Nanobody mutations against the UPF0102 protein GX138_04760

The surface covered by the nanobody had two neighbouring parts: a helical face with hydrophobic residues set among polar and basic ones, and a strand running into a short proline-methionine loop. It belonged to the UPF0102 protein GX138_04760 from a Bacillota bacterium. All structures and binding outcomes described here were computational predictions, and none came from an assay.

Target sequence: MKDRKSLGRYGENEAINYLENNDYIIRERNFLTPMGEIDIIAEKNNEIVFVEVKARSSFAYGEAYLSVGAKKKQKYRLMALFYIQNKFYQEPAYRFDIISILLDKRKERVVSLDHYKNAYV

Starting nanobody: QVQLVETGGGLVQAGGSLRLSCAASGSTSSINFMGWFRQAPGKEREFVATINVRTGITYYADSVKGRFTISRDNGKNMVYLQMHSLKPEDTAIYYCAAFELSSDTGGVSNEYWGQGTQVTVSS

Folding the sequences together gives this model.
């Protein structure tokens, strides 16, 4: 595959590794809803954690997650409620996180990883 | 295997009301959710409302909450969108959609779309 190193797929795999190494249980990845796709759904301490992964190369600057628009926040809330309604009898505690990863594509390694908890508060 | 036909679109003045209908036919027994989406010219298609056809639980976009109501027929093959207090920004093609869910993950496994019906809200 000429694109075996697509920034998004590699970043998602690294985010999964990070979460598992930090005692999260991965429930789903690339979960499709009518409103869009959730990158990672994880669980820790009886809390469901919906994770968006933002992956960038070492030569690209990306905006921090801090400039998330109101429509995008609403979209994620609806996707999360969709998942919760179909998996749980009673609504569990849940939150939204962002994992931002800067990658060195040439050496296939993580330059930096930042985990922003409760990113859509 | 599922066909969706929307009716009820048209031209209406701001502040007015309109009711959209969606008839589902074909292999409908596997449908878990039905809903409405809309697309204004030059914009991406956006979510409006959905209903779980088995439980009756509904979801709304914040922009329509309190003004639009999604509901279903007793037969579960009809879904309606009652629209009140319409605004010019509600002008769009409204699409009915139906979704089957995976028994393994609960995510969408199949989706079906109608042809759309135009709603135009004049100021």

Residues are numbered sequentially along each chain, not by an antibody scheme. In the starting model, the binder's F33 in CDR1 lay against target F82 and N86, and Y59 in CDR2 against L81 and Q85. From CDR3, F99 met target P34, L101 met F82, T105 reached E28 and K87, and V108 ran alongside L32 to P34. The framework also took part, with F37 on target P34, F47 on M35 and L78, and salt bridges from E46 to K71 and from D62 to R77. Each step was made on the working design, the best one up to that point, and compared with it.

The first step, V108->Q in CDR3, was evaluated for its effect on binding, and the prediction was strongly unfavorable. The binder's valine had rested against target L32, T33 and P34 while its backbone hydrogen-bonded to that of L32. With glutamine, no reliable placement of the binder was found. A compact, β-branched residue suits this kind of strand-like pairing, and a longer polar one probably fitted it poorly. Valine stayed.

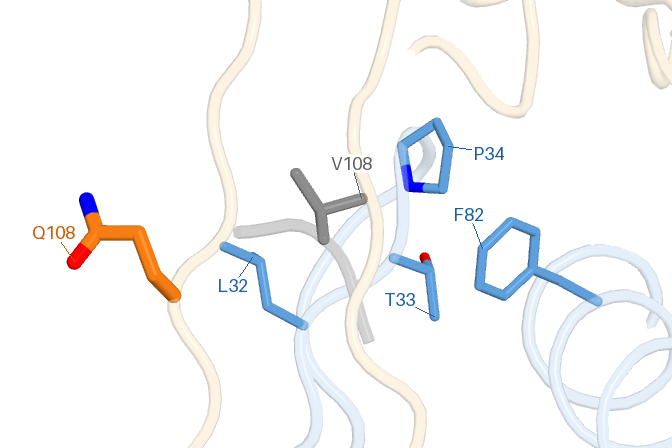
V108->Q laid onto the earlier design's pose near target L32, T33, P34 and F82, with the old side chain gray, the new one orange and the target's residues blue. Here and below, any dashes link polar atoms that lie close in one sampled model; some don't hold up in repeat predictions, and the text doesn't count them.

Y59->I in CDR2 was a probable improvement in binding. The tyrosine had contacted target L81 and Q85 and made a hydrogen bond to Q85. Isoleucine gave up that bond, kept both neighbours and added M35 and F82, while binder D62 gained a backbone hydrogen bond to target Q74. The branched hydrocarbon seemed to suit the nonpolar patch where the target's loop meets its helix. I59 entered the working design.

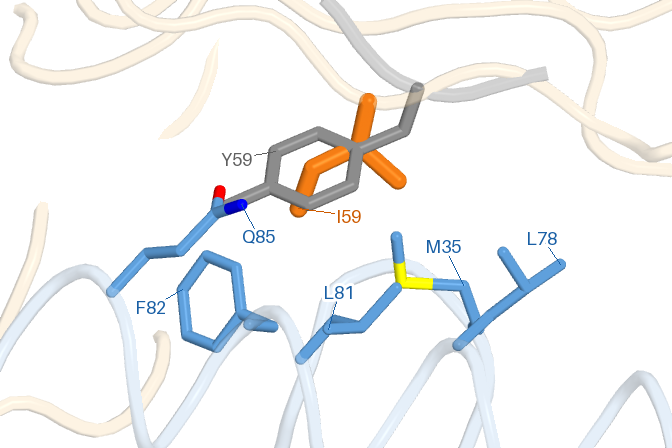
Y59->I beside target M35, L78, L81, F82 and Q85.

For the binder carrying G107->W in CDR3, predicted association was heavily disfavored relative to the working design. The glycine had only grazed target F31 and L32, and the tryptophan variant settled into no dependable pose. The likely reason was lack of room, since the largest side chain had been placed just where CDR3 approached the target strand, next to the backbone pairing at V108. The mutation was dropped.

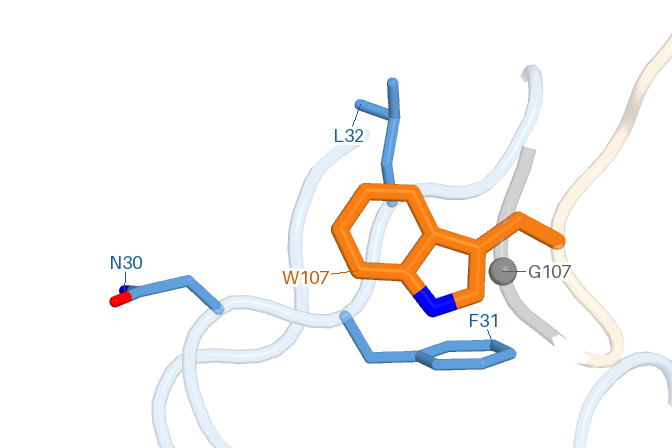
G107->W beside target N30, F31 and L32.

The call on T50->A in CDR2 was neutral for predicted binding. The threonine had made only slight contact with target M35, and alanine made no consistent contact. Binder I59 also lost touch with M35 and L81, and binder K65 came near the like-charged target R77. The contacts did not explain why these changes cost so little, but T50 itself appeared peripheral. The working design was unchanged.

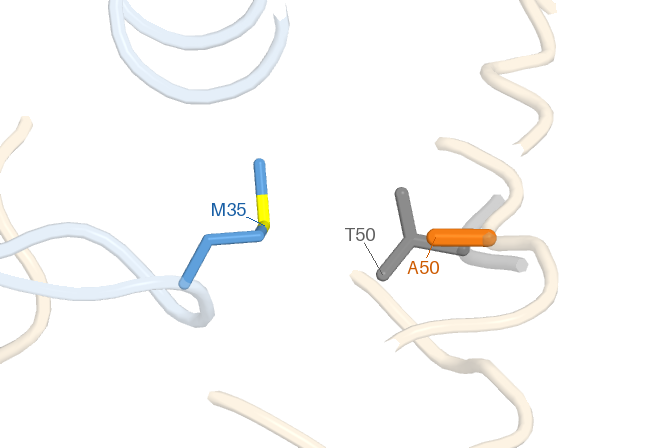
T50->A beside target M35.

I57->L/G107->V/V108->A, spanning CDR2 and CDR3, was a probable severe impairment. Binder I57 had only brushed target Q85, whereas G107 and V108 lay along the strand and loop from F31 to P34. The variant could not be placed with confidence. Adding bulk at 107 while removing it at 108 may have spoiled the fit along the strand, although this step could not apportion the loss among its mutations. None was kept.

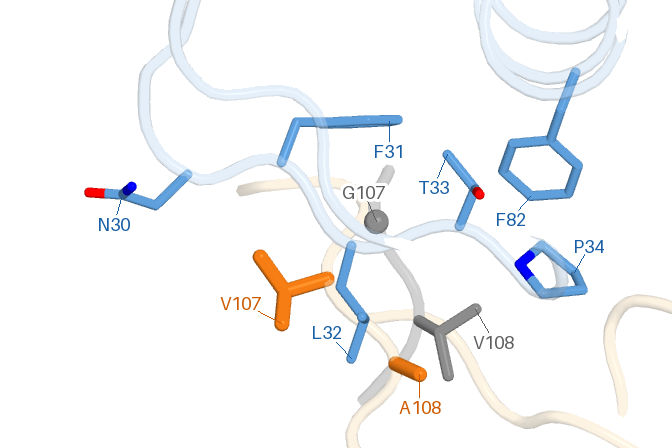
G107->V and V108->A laid onto the earlier design's pose, with target N30, F31, L32, T33, P34 and F82.

With F33->Y in CDR1, modelled association was favored over the working design. The ring still lay against target F82 and N86, and the tyrosine added a hydrogen bond to N86. This position faced a boundary between aromatic and polar target residues, so a ring carrying a hydroxyl plausibly served both. The gain came even though binder K65 again moved near target R77. Y33 was carried forward.

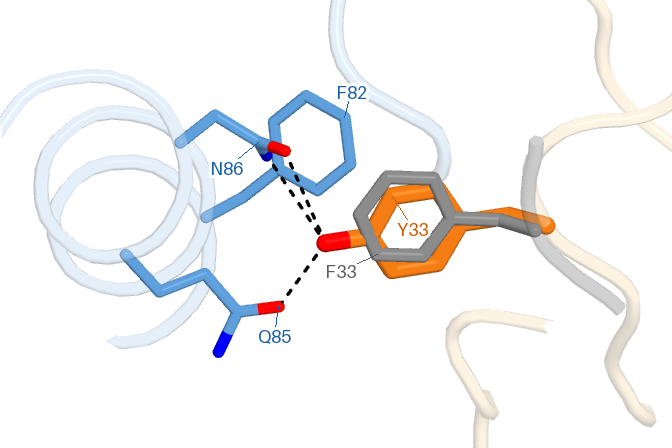
F33->Y beside target F82, Q85 and N86.

G107->V was then evaluated alone, and the prediction was strongly unfavorable. Valine made a firmer contact with target F31 than glycine had, but binder T105 lost its contact with target E28. The branched side chain may have pushed this stretch of CDR3 out of position, so a new contact was no guarantee of a better fit. The result also suggested that this mutation could have accounted for much of the earlier triple's loss. Glycine stayed.

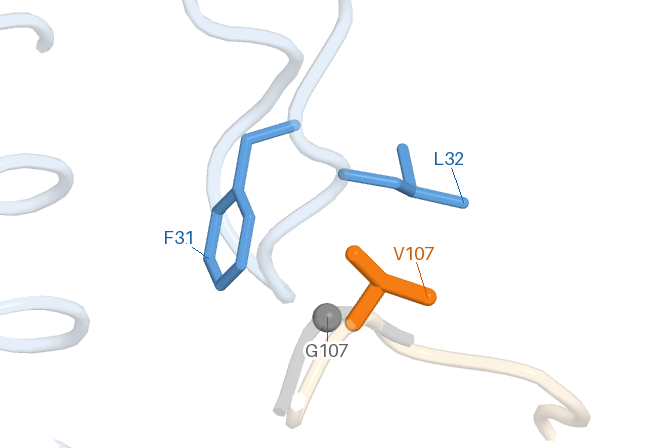
G107->V beside target F31 and L32.

Y33->K in CDR1 was a probable large impairment. Lysine still reached target F82 and hydrogen-bonded to N86, but no longer lay against N86 as the ring had. Elsewhere, binder I57 gained contact with Q85, G106 gained a backbone hydrogen bond to N86, and I59 lost M35. These shifts hardly explained so large a drop. A flexible, charged chain was presumably a poor substitute for a ring beside F82, even with the hydrogen bond preserved. The working design kept Y33.

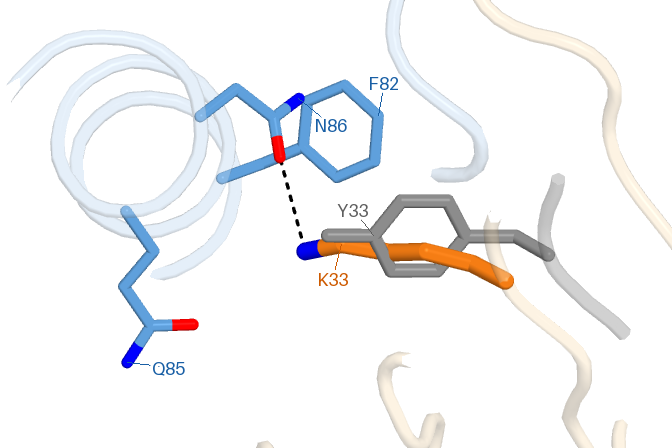
Y33->K beside target F82, Q85 and N86.

For the binder carrying Y33->H/I57->T/G107->A, one mutation in each CDR, predicted association was favored over the working design. Histidine kept a ring against target F82 but gave up the direct contacts with N86, which now formed a hydrogen bond with binder N52. Threonine sat more firmly against Q85 than isoleucine had. Alanine contacted F31 while T105 stayed on E28, suggesting that a methyl group fitted where valine had not. Binder K65 also moved away from target R77. No mutation could be credited individually, and all three entered the working design.

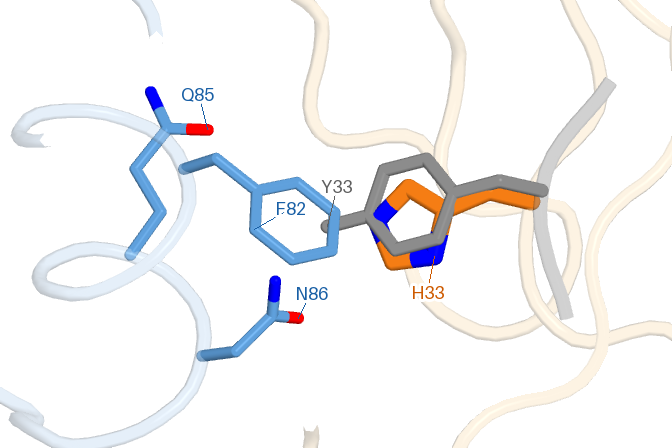
Y33->H beside target F82, Q85 and N86.

The call on I59->K in CDR2 was strongly unfavorable for predicted binding. Isoleucine had been seated among target M35, L81, F82 and Q85, and with lysine the model offered no trustworthy pose. Burying a charge in a largely nonpolar patch is costly, which was the most likely explanation. I59 stayed.

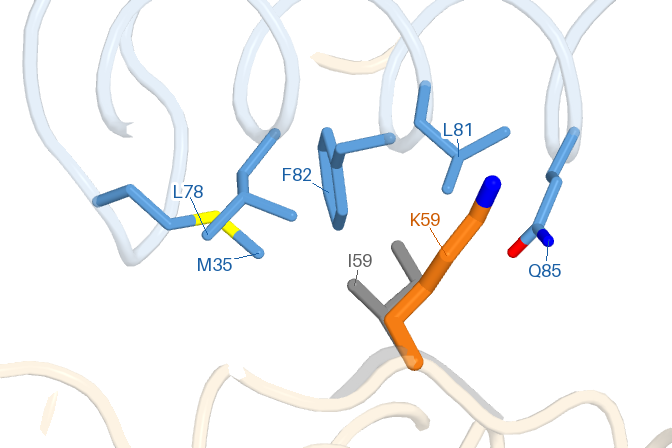
I59->K laid onto the earlier design's pose, with target M35, L78, L81, F82 and Q85.

T57->H in CDR2 was a probable wash. The threonine had rested against target Q85, and histidine only skimmed it. That looser contact made little difference, implying a tolerant position at the rim of the interface. The working design kept threonine.

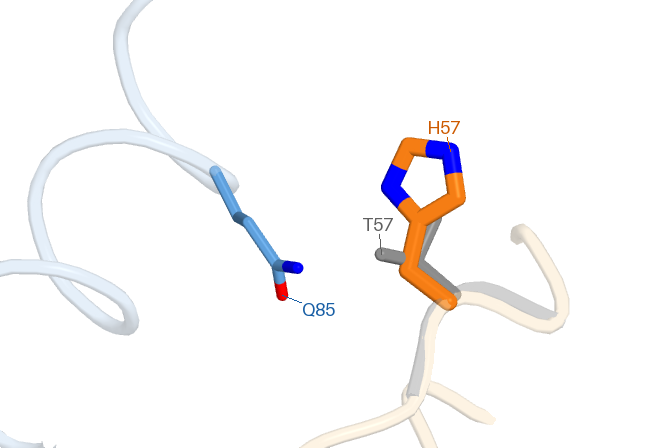
T57->H beside target Q85.

With N52->Q/T57->Q/F99->W, in CDR2 and CDR3, modelled association was on par with the working design. Q52 lost the hydrogen bond to target N86 and retained only a faint contact, while Q57 stayed against Q85. W99 covered P34 as phenylalanine had, but binder F37 lost its contact with that proline. The bond from N52 therefore looked dispensable, unless another mutation had offset its loss. The set was not adopted.

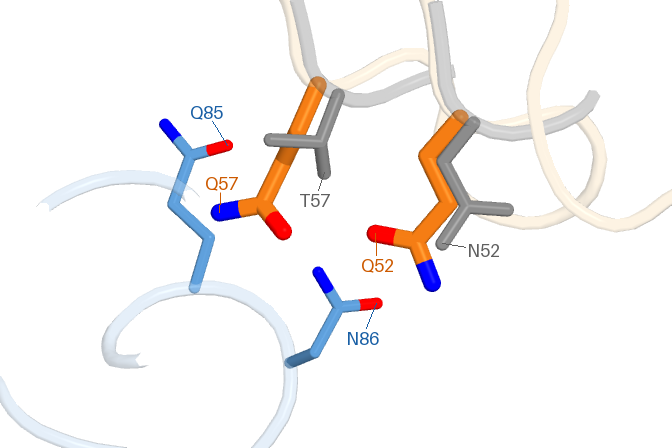
N52->Q and T57->Q beside target Q85 and N86.

T105->S in CDR3 was predicted to be neutral for binding. Serine kept the backbone hydrogen bond to target K87 but lost the contact with E28, and binder T50 gained one with P34. The threonine methyl evidently mattered little. By inference, the loss of E28 contact under G107->V had been a sign of a disturbed loop more than the cause of that drop. T105 stayed.

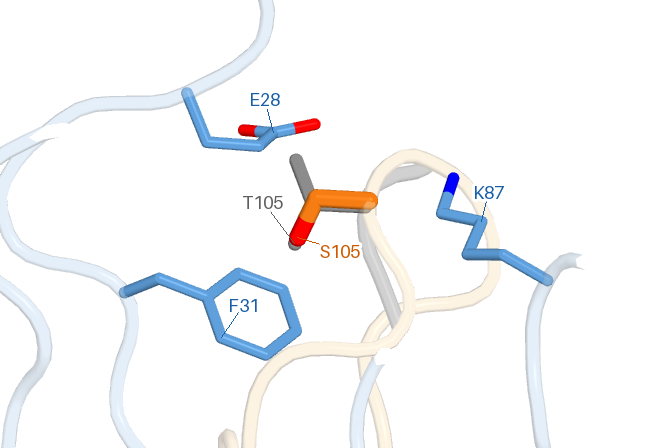
T105->S beside target E28, F31 and K87.

H33->F/T57->I/I59->Y, which restored the starting residues in CDR1 and CDR2, was a probable large impairment. F33 lay against target F82 and N86, but the hydrogen bond from binder N52 to N86 disappeared. I57 only brushed Q85, and Y59 regained its hydrogen bond to Q85 while losing M35 and F82. Binder K65 returned to the vicinity of target R77. A107 was still present, so it was apparently not enough on its own to sustain the gains. The reversions were discarded.

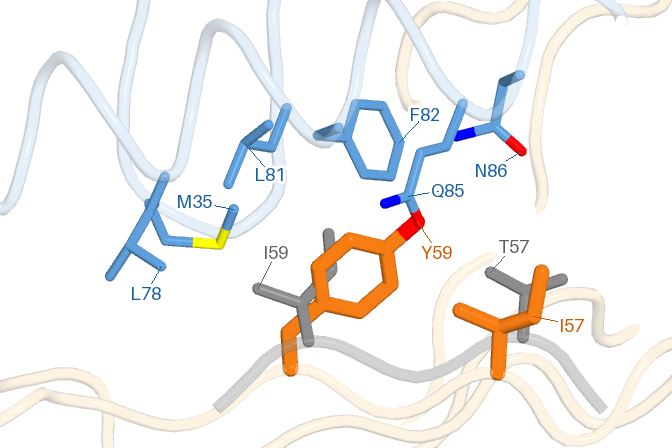
T57->I and I59->Y beside target M35, L78, L81, F82, Q85 and N86.

For the binder carrying I59->Y alone, predicted association was heavily disfavored relative to the working design. The tyrosine contacted target L81, F82 and Q85 and hydrogen-bonded to Q85, but missed M35. Since T50->A had also removed the M35 contact at little cost, that loss was unlikely to be the whole explanation. More probably, the long, flat ring fitted the patch less well than compact isoleucine, and its hydrogen bond did not compensate. I59 was retained.

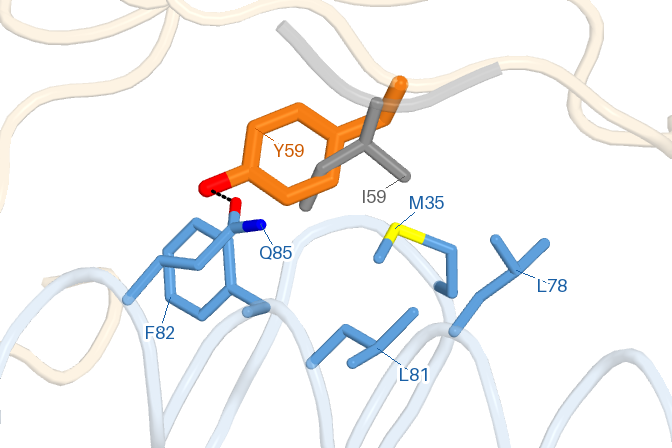
I59->Y beside target M35, L78, L81, F82 and Q85.

The call on N32->L/L101->Y/A107->D, in CDR1 and CDR3, was strongly unfavorable for predicted binding. Binder N32 had no regular partner on the target, L101 had lain against F82, and A107 against F31. No convincing pose emerged for the variant. A carboxylate at the apparently tight position 107 was a plausible cause, as was a bulkier residue against F82, but neither was tested alone. None was carried forward.

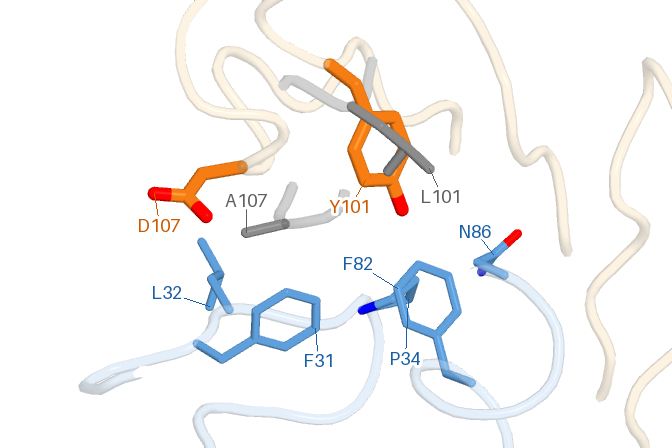
L101->Y and A107->D laid onto the earlier design's pose, with target F31, L32, P34, F82 and N86.

F99->W in CDR3, by itself, was a probable wash. Tryptophan kept the contact with target P34, while binder F37 again lost its own and T57 lost contact with Q85. Aromatic rings stack well on proline, and the larger ring seemed to take over some of F37's role without adding anything. F99 stayed.

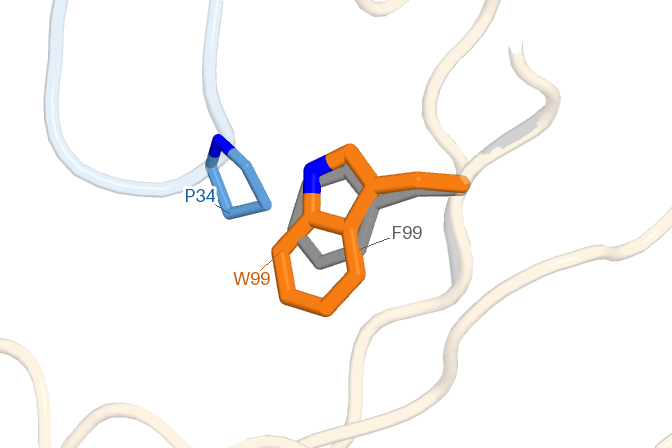
F99->W beside target P34.

The best design overall was the one produced by Y33->H/I57->T/G107->A. It differed from the start by F33->H/I57->T/Y59->I/G107->A, was predicted to bind far better, and had a confidently modelled interface.

Final nanobody: QVQLVETGGGLVQAGGSLRLSCAASGSTSSINHMGWFRQAPGKEREFVATINVRTGTTIYADSVKGRFTISRDNGKNMVYLQMHSLKPEDTAIYYCAAFELSSDTGAVSNEYWGQGTQVTVSS

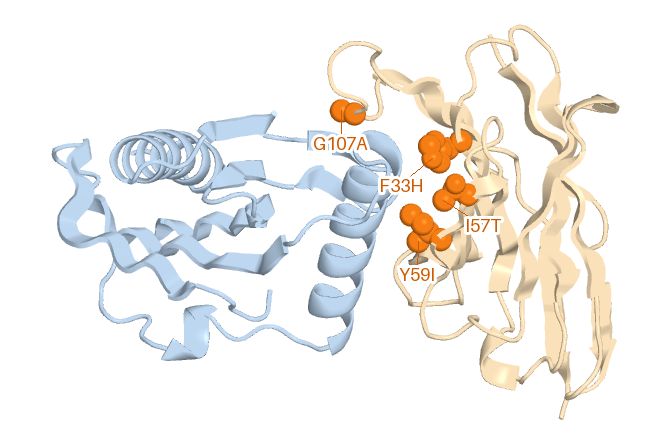
The whole final complex, with the target pale blue, the binder pale orange and the side chains that differ from the start as orange spheres.

Taken together, the predictions favored a binder that fitted closely against both the target's helical face and its strand and loop. The clearest preference was at binder position 59, where compact, hydrophobic isoleucine among target M35, L81, F82 and Q85 did better than tyrosine or lysine. Position 33 favored a ring against target F82, with tyrosine better than phenylalanine and histidine successful in combination, while lysine was one to avoid. Along target F31 to P34, the models favored valine at binder 108, with its backbone paired to L32, and only glycine or alanine at 107. Glutamine at 108 and valine or tryptophan at 107 were each predicted to be very costly.

Around these positions, the final model retained binder F37 and F99 on target P34, F47 on M35 and L78, L101 on F82, and the salt bridge from D62 to R77, although most of these were never varied alone. Binder positions 50, 57 and 105 accepted modest substitutions, and 99 accepted either aromatic tried. The predictions favored preserving the close nonpolar fit, and disfavored trading it for a hydrogen bond, a charge or extra bulk.